Mutations in a nanobody designed against a eukaryotic peptidylprolyl isomerase

Target peptidylprolyl isomerase: MGVQVEVVEAGGGTRKPKHGEVVHCHYTGRLEDGTVFDSSVSRGKPLTFLIGIGAVIKGWDEGIAQMSLGSKAKLTCSPDYGYGDEGAPPAIPPGAVLIFDVELLQIGDEKAAKSKSSCAIQ

Starting nanobody, numbered sequentially rather than by an antibody scheme: QVQLVESGGGLVQAGGSLRLSCAASRSLGLKYDIGWYRQAPGKQRELVADITVVGITDYADSVKGRFTIARDNAKNTAYLQMNSLKPEDTAVYYCNAKRPLFIGDELWGQGTQVTVSS

Structure prediction before any mutation:
């Protein structure tokens, strides 16, 4: 029930978004069967919104607030934290559970540090 | 229900300027990105410009350098400044508001005619 946040990659710090802050995210959204219904990654343009004010679905307002800057997480949103019993046909069926891969890239003017595996310097 | 009302259209000579306004009937809060679309007779509606709640802008290639989108969140109004107008800019211009991640939640105005004579 609600949103489950499974951190896949830590961001290297403890900075989390507060209510009303601007956040920038890359994401891919899938249905339970794996069907991609939306993605910012293929567009090359992060999604930008103010968190905690209902600009996005409830699963994002609550789930991304638990993420640290620069982290990657899997968000699993129950229907009531997504589009409910009605869905948003044709893309989102009634009662759909939504699964998001999310990378929190920026909070306000604070950008995530580069956490690449480039530590193998020659 | 929030309504979007466009204004500022009209007849203008090529090379001229117009400023379109899109006023919301009540506060959109900081939840909606705003866009301007246009549709010429016999053509599909196309995106002209959009602007996020925080002022990040994007433009169609055909209008870059000539058109500027802006918003005043305190007045619940968005603007499209159109300079160096060309006859091919002739169209009905529509204001659109949509939530960033909320499929199916968008608002449209009724449109304002822009006619650019040669």
């Amino acid at each position: 029930m609600g949103v489950q946040v499974e951190v896949v990659e830590a961001g290297g710090g403890t900075r989390k978004p507060k209510h009303g802050e601007v956040v920038h995210c890359h994401y891919t959204g899938r249905l339970e069967d794996g069907t991609v219904f939306d993605s910012s990654v293929s567009r090359g343009k992060p999604l930008t919104f103010l968190i905690g004010i209902g600009a996005v679905i409830k699963g994002w307002d609550e789930g991304i607030a638990q993420m640290s800057l620069g982290s990657k997480a899997k968000l699993t949103c129950s229907p009531d934290y997504g589009y409910g019993d009605e869905g948003a046909p044709p893309a989102i069926p009634p009662g759909a559970v939504l699964i998001f891969d999310v990378e929190l890239l920026q909070i306000g003017d604070e950008k995530a540090a580069k956490s690449k595996s480039s530590c193998a310097i020659q | 229900q929030v309504q979007l009302v466009e204004s500022g259209g009209g007849l203008v000579q090529a090379g001229g300027s117009l400023r379109l306004s899109c006023a919301a009937s009540r506060s959109l809060g900081l939840k909606y990105d705003i866009g301007w679309y246009r549709q010429a007779p016999g053509k599909q509606r196309e995106l002209v410009a959009d602007i996020t709640v925080v002022g990040i802008t994007d433009y169609a290639d055909s209008v870059k350098g000539r058109f500027t989108i802006a918003r005043d969140n305190a007045k619940n109004t968005a603007y499209l400044q159109m300079n160096s107008l060309k006859p091919e800019d002739t169209a009905v211009y529509y204001c659109n508001a949509k939530r960033p991640l909320f499929i199916g939640d968008e608002l449209w105005g009724q449109g304002t005619q822009v006619t650019v004579s040669s």

Binding has not been measured, and every structure and outcome described here is a computed prediction.

The first candidate is K31→D + F102→L, and its predicted binding is a large loss. In the starting binder, K31 in CDR1 lies against target loop residues I53, G54 and A55, while F102 in CDR3 meets target V56, I57 and Y83. The mutant cannot be placed reliably on the target. A short acid may suit that loop poorly, or leucine may cover less surface than the ring. The starting design remains the current lead.

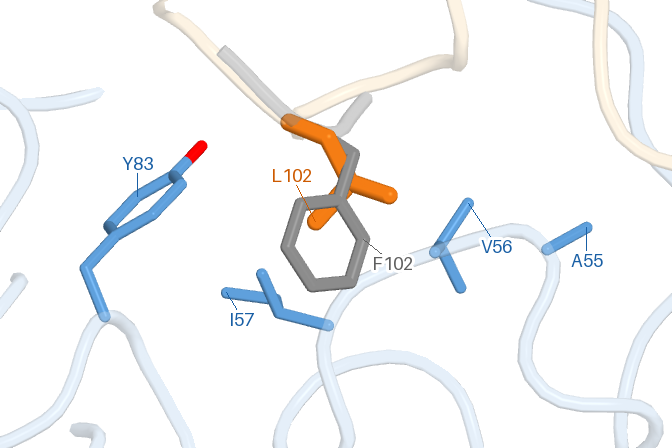
F102→L near target A55, V56, I57 and Y83, with the old side chain in gray, the new one in orange and target residues in blue. Only one of the repeated predictions is pictured each time, with dashes for its possible hydrogen bonds; the discussion ignores those that don't recur across predictions.

With K31→R + T57→A, the modelled complex seems about as tightly bound as before. Arginine keeps the lysine's packing and adds a hydrogen bond to the backbone of target I53, while binder position 57 makes no lasting contact in either form. The added bond brings no evident net benefit in this pairing, and neither mutation is kept.

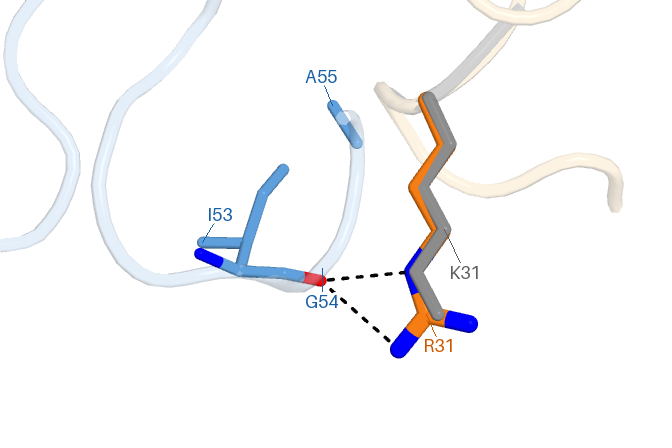
K31→R beside target I53, G54 and A55.

Making K31→A + P100→L lowers predicted binding. Alanine only grazes target A55. Binder P100 rests on target L47 and F49, whereas leucine merely brushes these residues and their neighbors. Binder L30 gains contact with target I53, but binder D58 loses its salt bridge to target K45, and binder R99 its hydrogen bonds to the backbone of target G54 and A55. The rigid proline may help hold CDR3 in place, although the shortened residue 31 could also be responsible. The lead is unchanged.

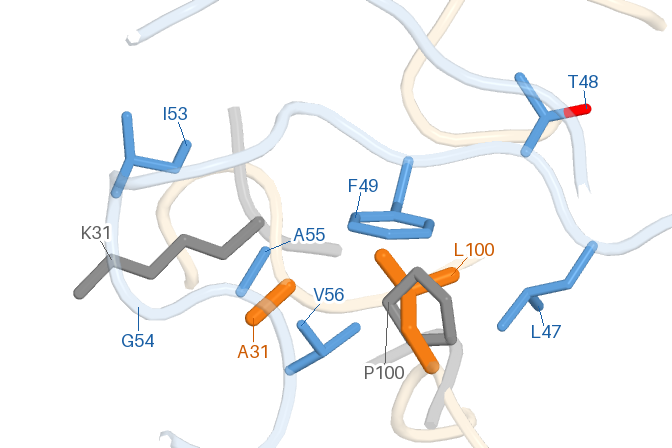
P100→L and K31→A with target L47 to F49 and I53 to V56.

For G29→F + K31→R, the binding prediction is a gain. Binder R31 again adds a hydrogen bond to the backbone of target I53, and binder R99 now packs against target A55. Position 29 has no stable target contact before or after. Since the same arginine gave no gain alongside T57→A, the phenylalanine may help indirectly, perhaps by shaping CDR1, but neither mutation is tested alone. This candidate becomes the current lead.

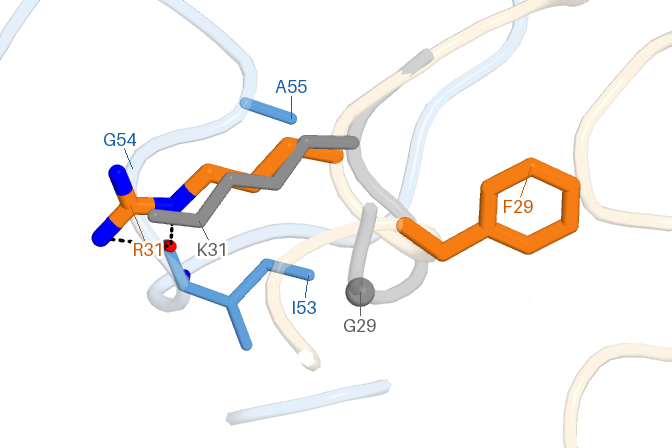
K31→R and G29→F with target I53, G54 and A55.

With R31→D + R99→D, the complex is predicted to be far more loosely bound. In the lead, both arginines donate hydrogen bonds to the target backbone, R31 at I53 and R99 at G54 and V56. The mutant has no dependable binding geometry. Aspartate is much shorter and its side chain cannot donate such bonds, which plausibly costs the binder its hold on this loop. Both arginines stay.

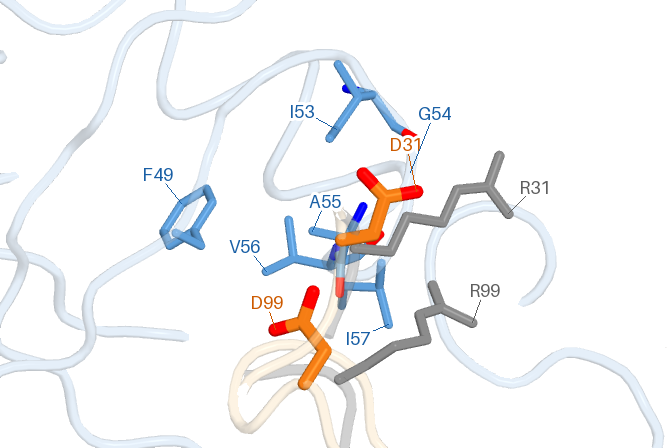
R31→D and R99→D, overlaid on the earlier design's pose, with target F49 and I53 to I57.

When R99→P + I103→R is introduced, predicted binding goes down. Proline gives up the arginine's hydrogen bonds to the target backbone and retains only a glancing contact with target A55. Binder I103 sits among target F37, Y83, A88 and I92, but arginine finds no settled contact, probably because this largely nonpolar patch offers little to a charged group. Binder F102 picks up target I92, yet the candidate is dropped.

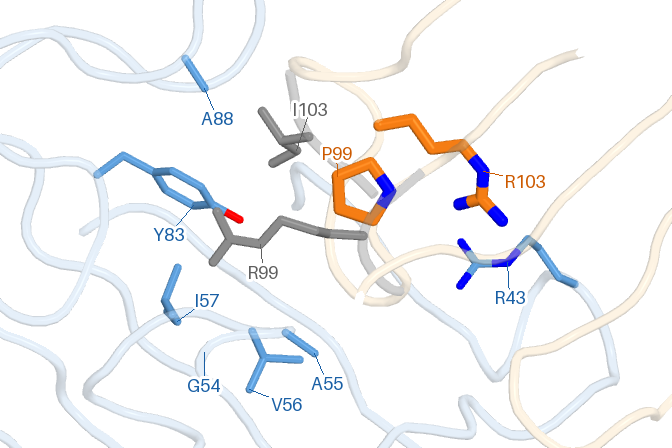
I103→R and R99→P with target R43, G54 to I57, Y83 and A88.

The computed verdict on D33→N + T52→N + F102→R is a gain in binding. None of the replaced residues holds a consistent target contact in the current lead, including F102, which did at the start. Now binder N52 packs against target strand residue T48, N33 lightly touches the same threonine, and R102 lies along target V56 and I57, presumably using its aliphatic stem. The broader contact may explain the gain, though the credit cannot be divided. All three mutations are carried forward.

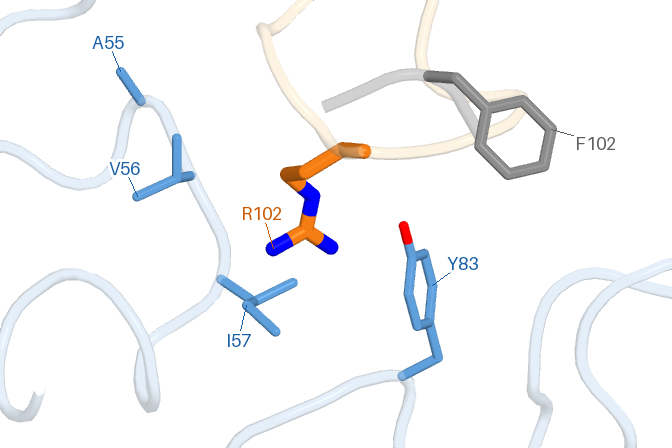
F102→R near target A55, V56, I57 and Y83, with the old binder overlaid on the new pose.

With L30→V + V54→F, the modelled complex seems much more loosely bound. In the lead, binder L30 contacts target L50 and binder V54 contacts target V22, both on strands. No trustworthy pose emerges for the mutant. Both mutations preserve hydrophobicity, so shape is the likelier problem: valine may fall short, or phenylalanine may crowd the surface. The lead stands.

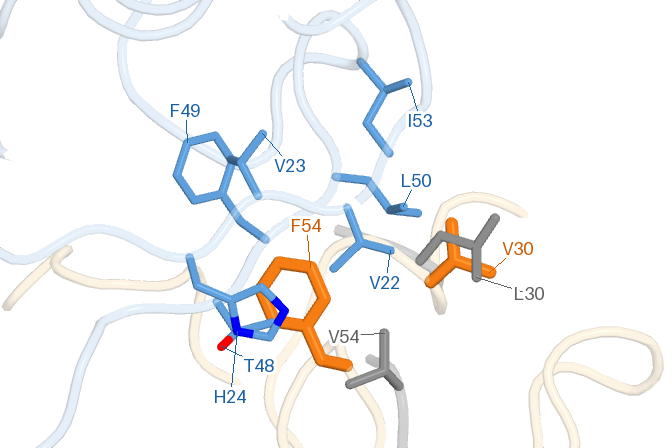
V54→F and L30→V, overlaid on the earlier design's pose, with target V22 to H24, T48 to L50 and I53.

Making R31→K + V54→L + L101→E sends predicted binding sharply down. The lead's R31 bonds to the target loop, its V54 meets target V22, and its L101 occupies a pocket lined by target Y27, L47, V56, I57 and W60. The mutant's placement is too uncertain to assign contacts. Burying a carboxylate among these aromatic and aliphatic groups is the most plausible cause, although the other mutations may contribute. None is retained.

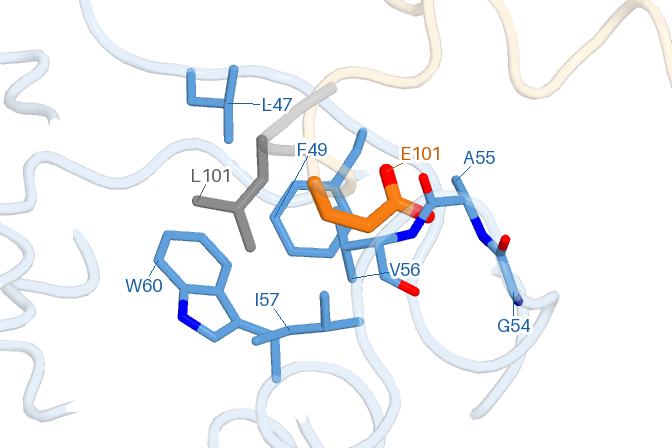
L101→E, overlaid on the earlier design's pose, with target L47, F49, G54 to I57 and W60.

For V53→S + R102→F + D105→L, the binding prediction is a loss. Binder V53 packs against target F49 and L50, whereas serine scarcely reaches L50. Restoring phenylalanine at 102 removes the contact with target V56 and I57, and binder N52 leaves target T48. New contacts from binder L105 to target Y83 and from binder V54 to target L50 apparently do not compensate, and the lead is kept.

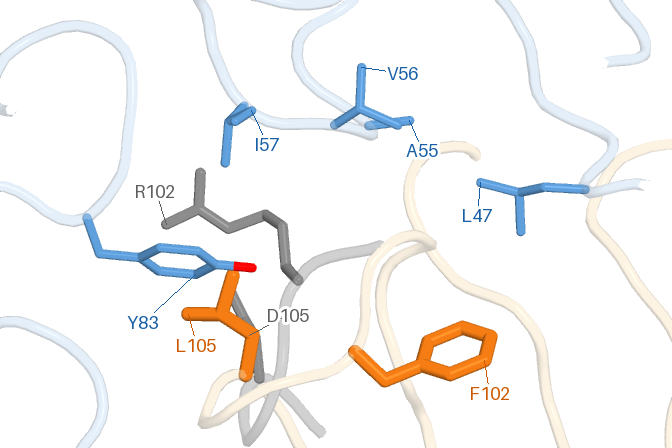
R102→F and D105→L with target L47, A55, V56, I57 and Y83.

With I34→M + E106→Q, the predicted complex seems more tightly bound. Neither position engages the target steadily, before or after, and the only new contact is between binder P100 and target V56. The contacts do little to explain this result, although a small adjustment of the binding loops is possible. The candidate becomes the current lead.

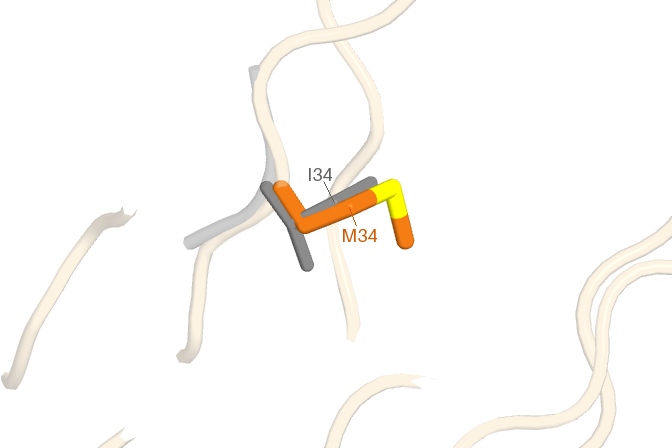
I34→M, with no target residue close enough to be drawn.

When L101→N + R102→I is introduced, expected binding falls. Asparagine preserves the backbone hydrogen bond to target Y83 and still meets target L47 and W60, but loses the leucine's contacts with Y27, V56 and I57. Isoleucine at 102 touches target I57 as well as V56, while binder P100 slips off V56. A smaller, polar residue probably fills the pocket poorly, and the pair is discarded.

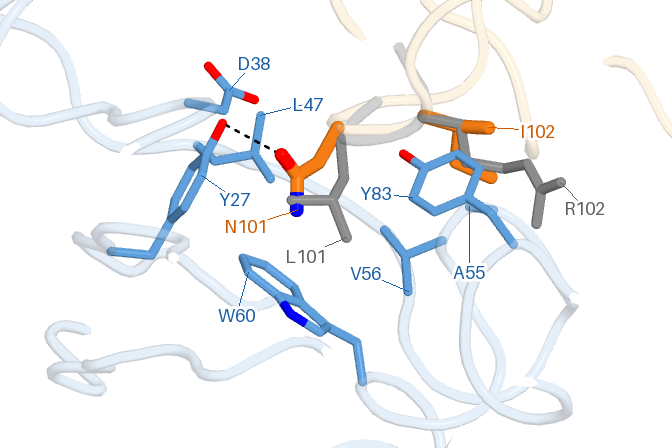
L101→N and R102→I with target residues including Y27, L47, V56, W60 and Y83.

The computed verdict on V53→I + R99→F is a large loss of binding. Isoleucine keeps target L50 and adds F49. Phenylalanine rests on target A55 but cannot reproduce the arginine's hydrogen bonds to the G54 and A55 backbone. Target T48 trades binder N52 for V54, and binder P100 loses target V56. The missing hydrogen bonds are a likely factor, though the pairing leaves this unproven. The lead does not change.

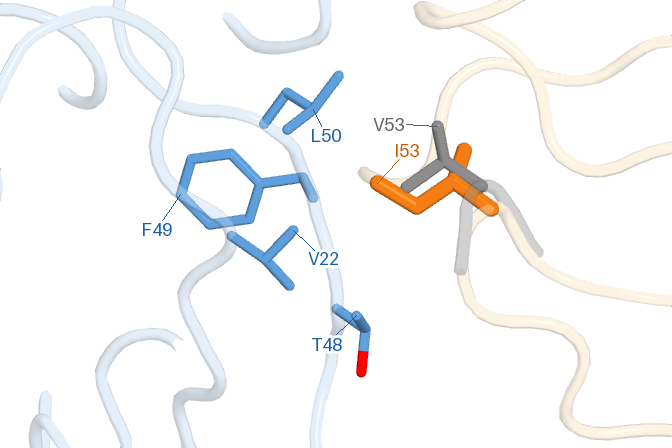
V53→I with target V22, T48, F49 and L50.

With R31→V + V54→I, the modelled complex seems more loosely bound. Valine still touches target I53 and A55 but lacks the backbone hydrogen bond and the contact with target G54. Binder I54 reaches target T48 in addition to V22, binder I103 gains packing against target Y83, and binder P100 loses target V56. The added packing appears not to offset the reduced hold on the target loop, so the lead is retained.

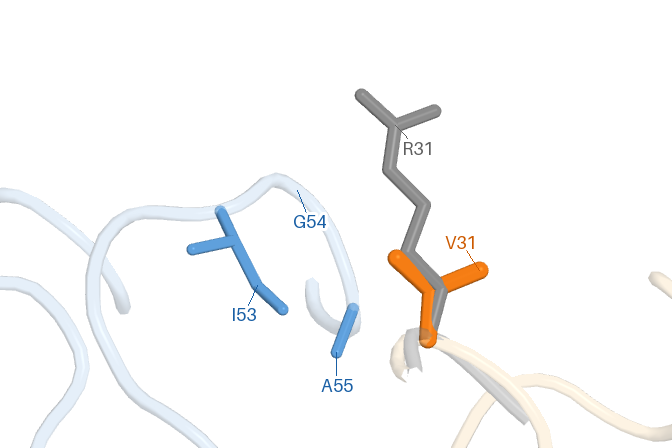
R31→V beside target I53, G54 and A55.

Making V54→L + I103→Y reduces predicted binding. Leucine adds target T48 to the V22 contact. Binder I103 packs against target F37 and I92, and tyrosine extends this to D38, Y83, A88 and A91, gaining a hydrogen bond to the F37 backbone while losing its own backbone bond to Y83. Meanwhile binder N52 separates from target T48, and binder P100 and R102 from target V56. The larger side chains may gain their contacts by displacing neighbors. Neither is adopted.

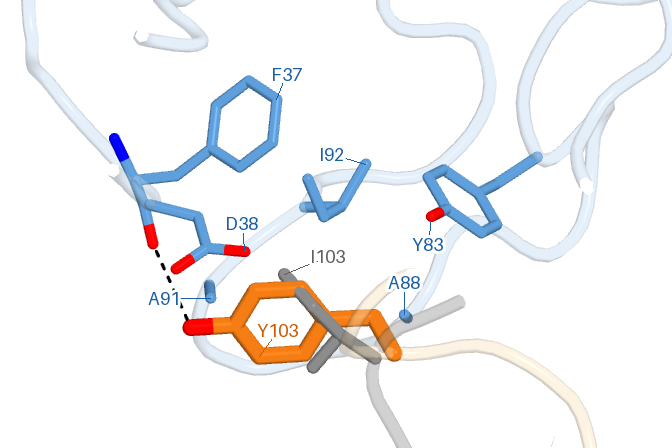
I103→Y with target F37, D38, Y83, A88, A91 and I92.

For R99→A + L101→H, the binding prediction is a large loss. Alanine forfeits the hydrogen bonds to target G54 and A55 and only skims A55. Histidine keeps the leucine's contacts and also reaches target F100, but puts a polar ring in a hydrophobic pocket. Binder R102 gains target A55 and binder I103 packs against target Y83, while binder P100 loses target V56. Either the lost bonds or the buried polarity could account for the result, and the lead stays.

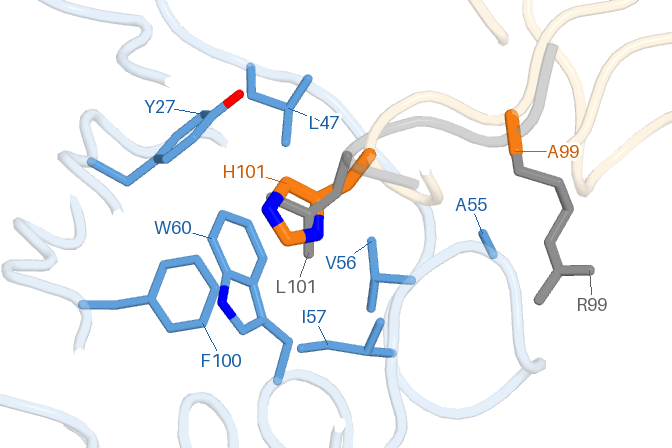
L101→H and R99→A with target Y27, L47, A55 to I57, W60 and F100.

The best design overall carries G29→F + K31→R + D33→N + I34→M + T52→N + F102→R + E106→Q. It is predicted to bind far better than the starting nanobody, and its interface is modelled with confidence.

Final sequence: QVQLVESGGGLVQAGGSLRLSCAASRSLFLRYNMGWYRQAPGKQRELVADINVVGITDYADSVKGRFTIARDNAKNTAYLQMNSLKPEDTAVYYCNAKRPLRIGDQLWGQGTQVTVSS

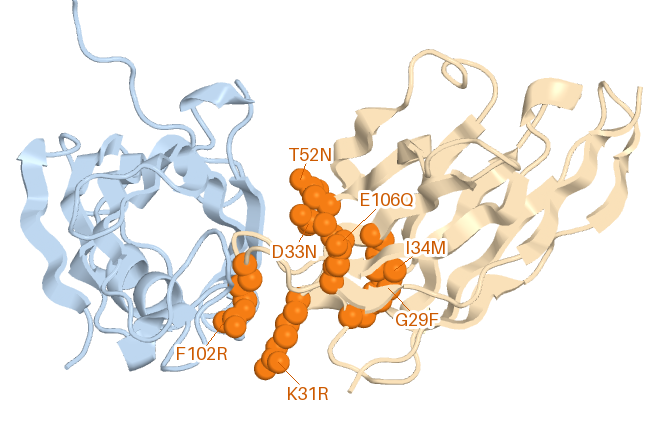
The whole final complex, with the target in pale blue, the binder in pale orange and side chains that differ from the start as orange spheres.

The predictions favor a binder that places nonpolar CDR3 side chains in and around the target's hydrophobic pocket. Binder L101 fills the site formed by target Y27, L47, V56, I57 and W60, flanked by a rigid P100 on target L47, F49, A55 and V56 and a compact I103 on target F37 and I92. The backbones of L101 and I103 bond to target Y83. Along the adjacent target loop, I53 to V56, arginines are favored: binder R31 and R99 donate hydrogen bonds to its backbone, and R102 packs against it.

On the target's strands, the predictions favor modestly sized side chains, with binder L30 and V53 on L50, V54 on V22 and N52 on T48, supported by a salt bridge from binder D58 to target loop residue K45. Binder F29, M34 and Q106 accompany predicted gains without steady contacts of their own. Because every candidate combines mutations, each positional preference is an inference. Within that limit, the predictions argue against acidic or short residues at binder position 31, any of the tested replacements for R99, polar residues at 101, charge or extra bulk at 103, and enlargement at 54, even when the new side chain touches more of the target.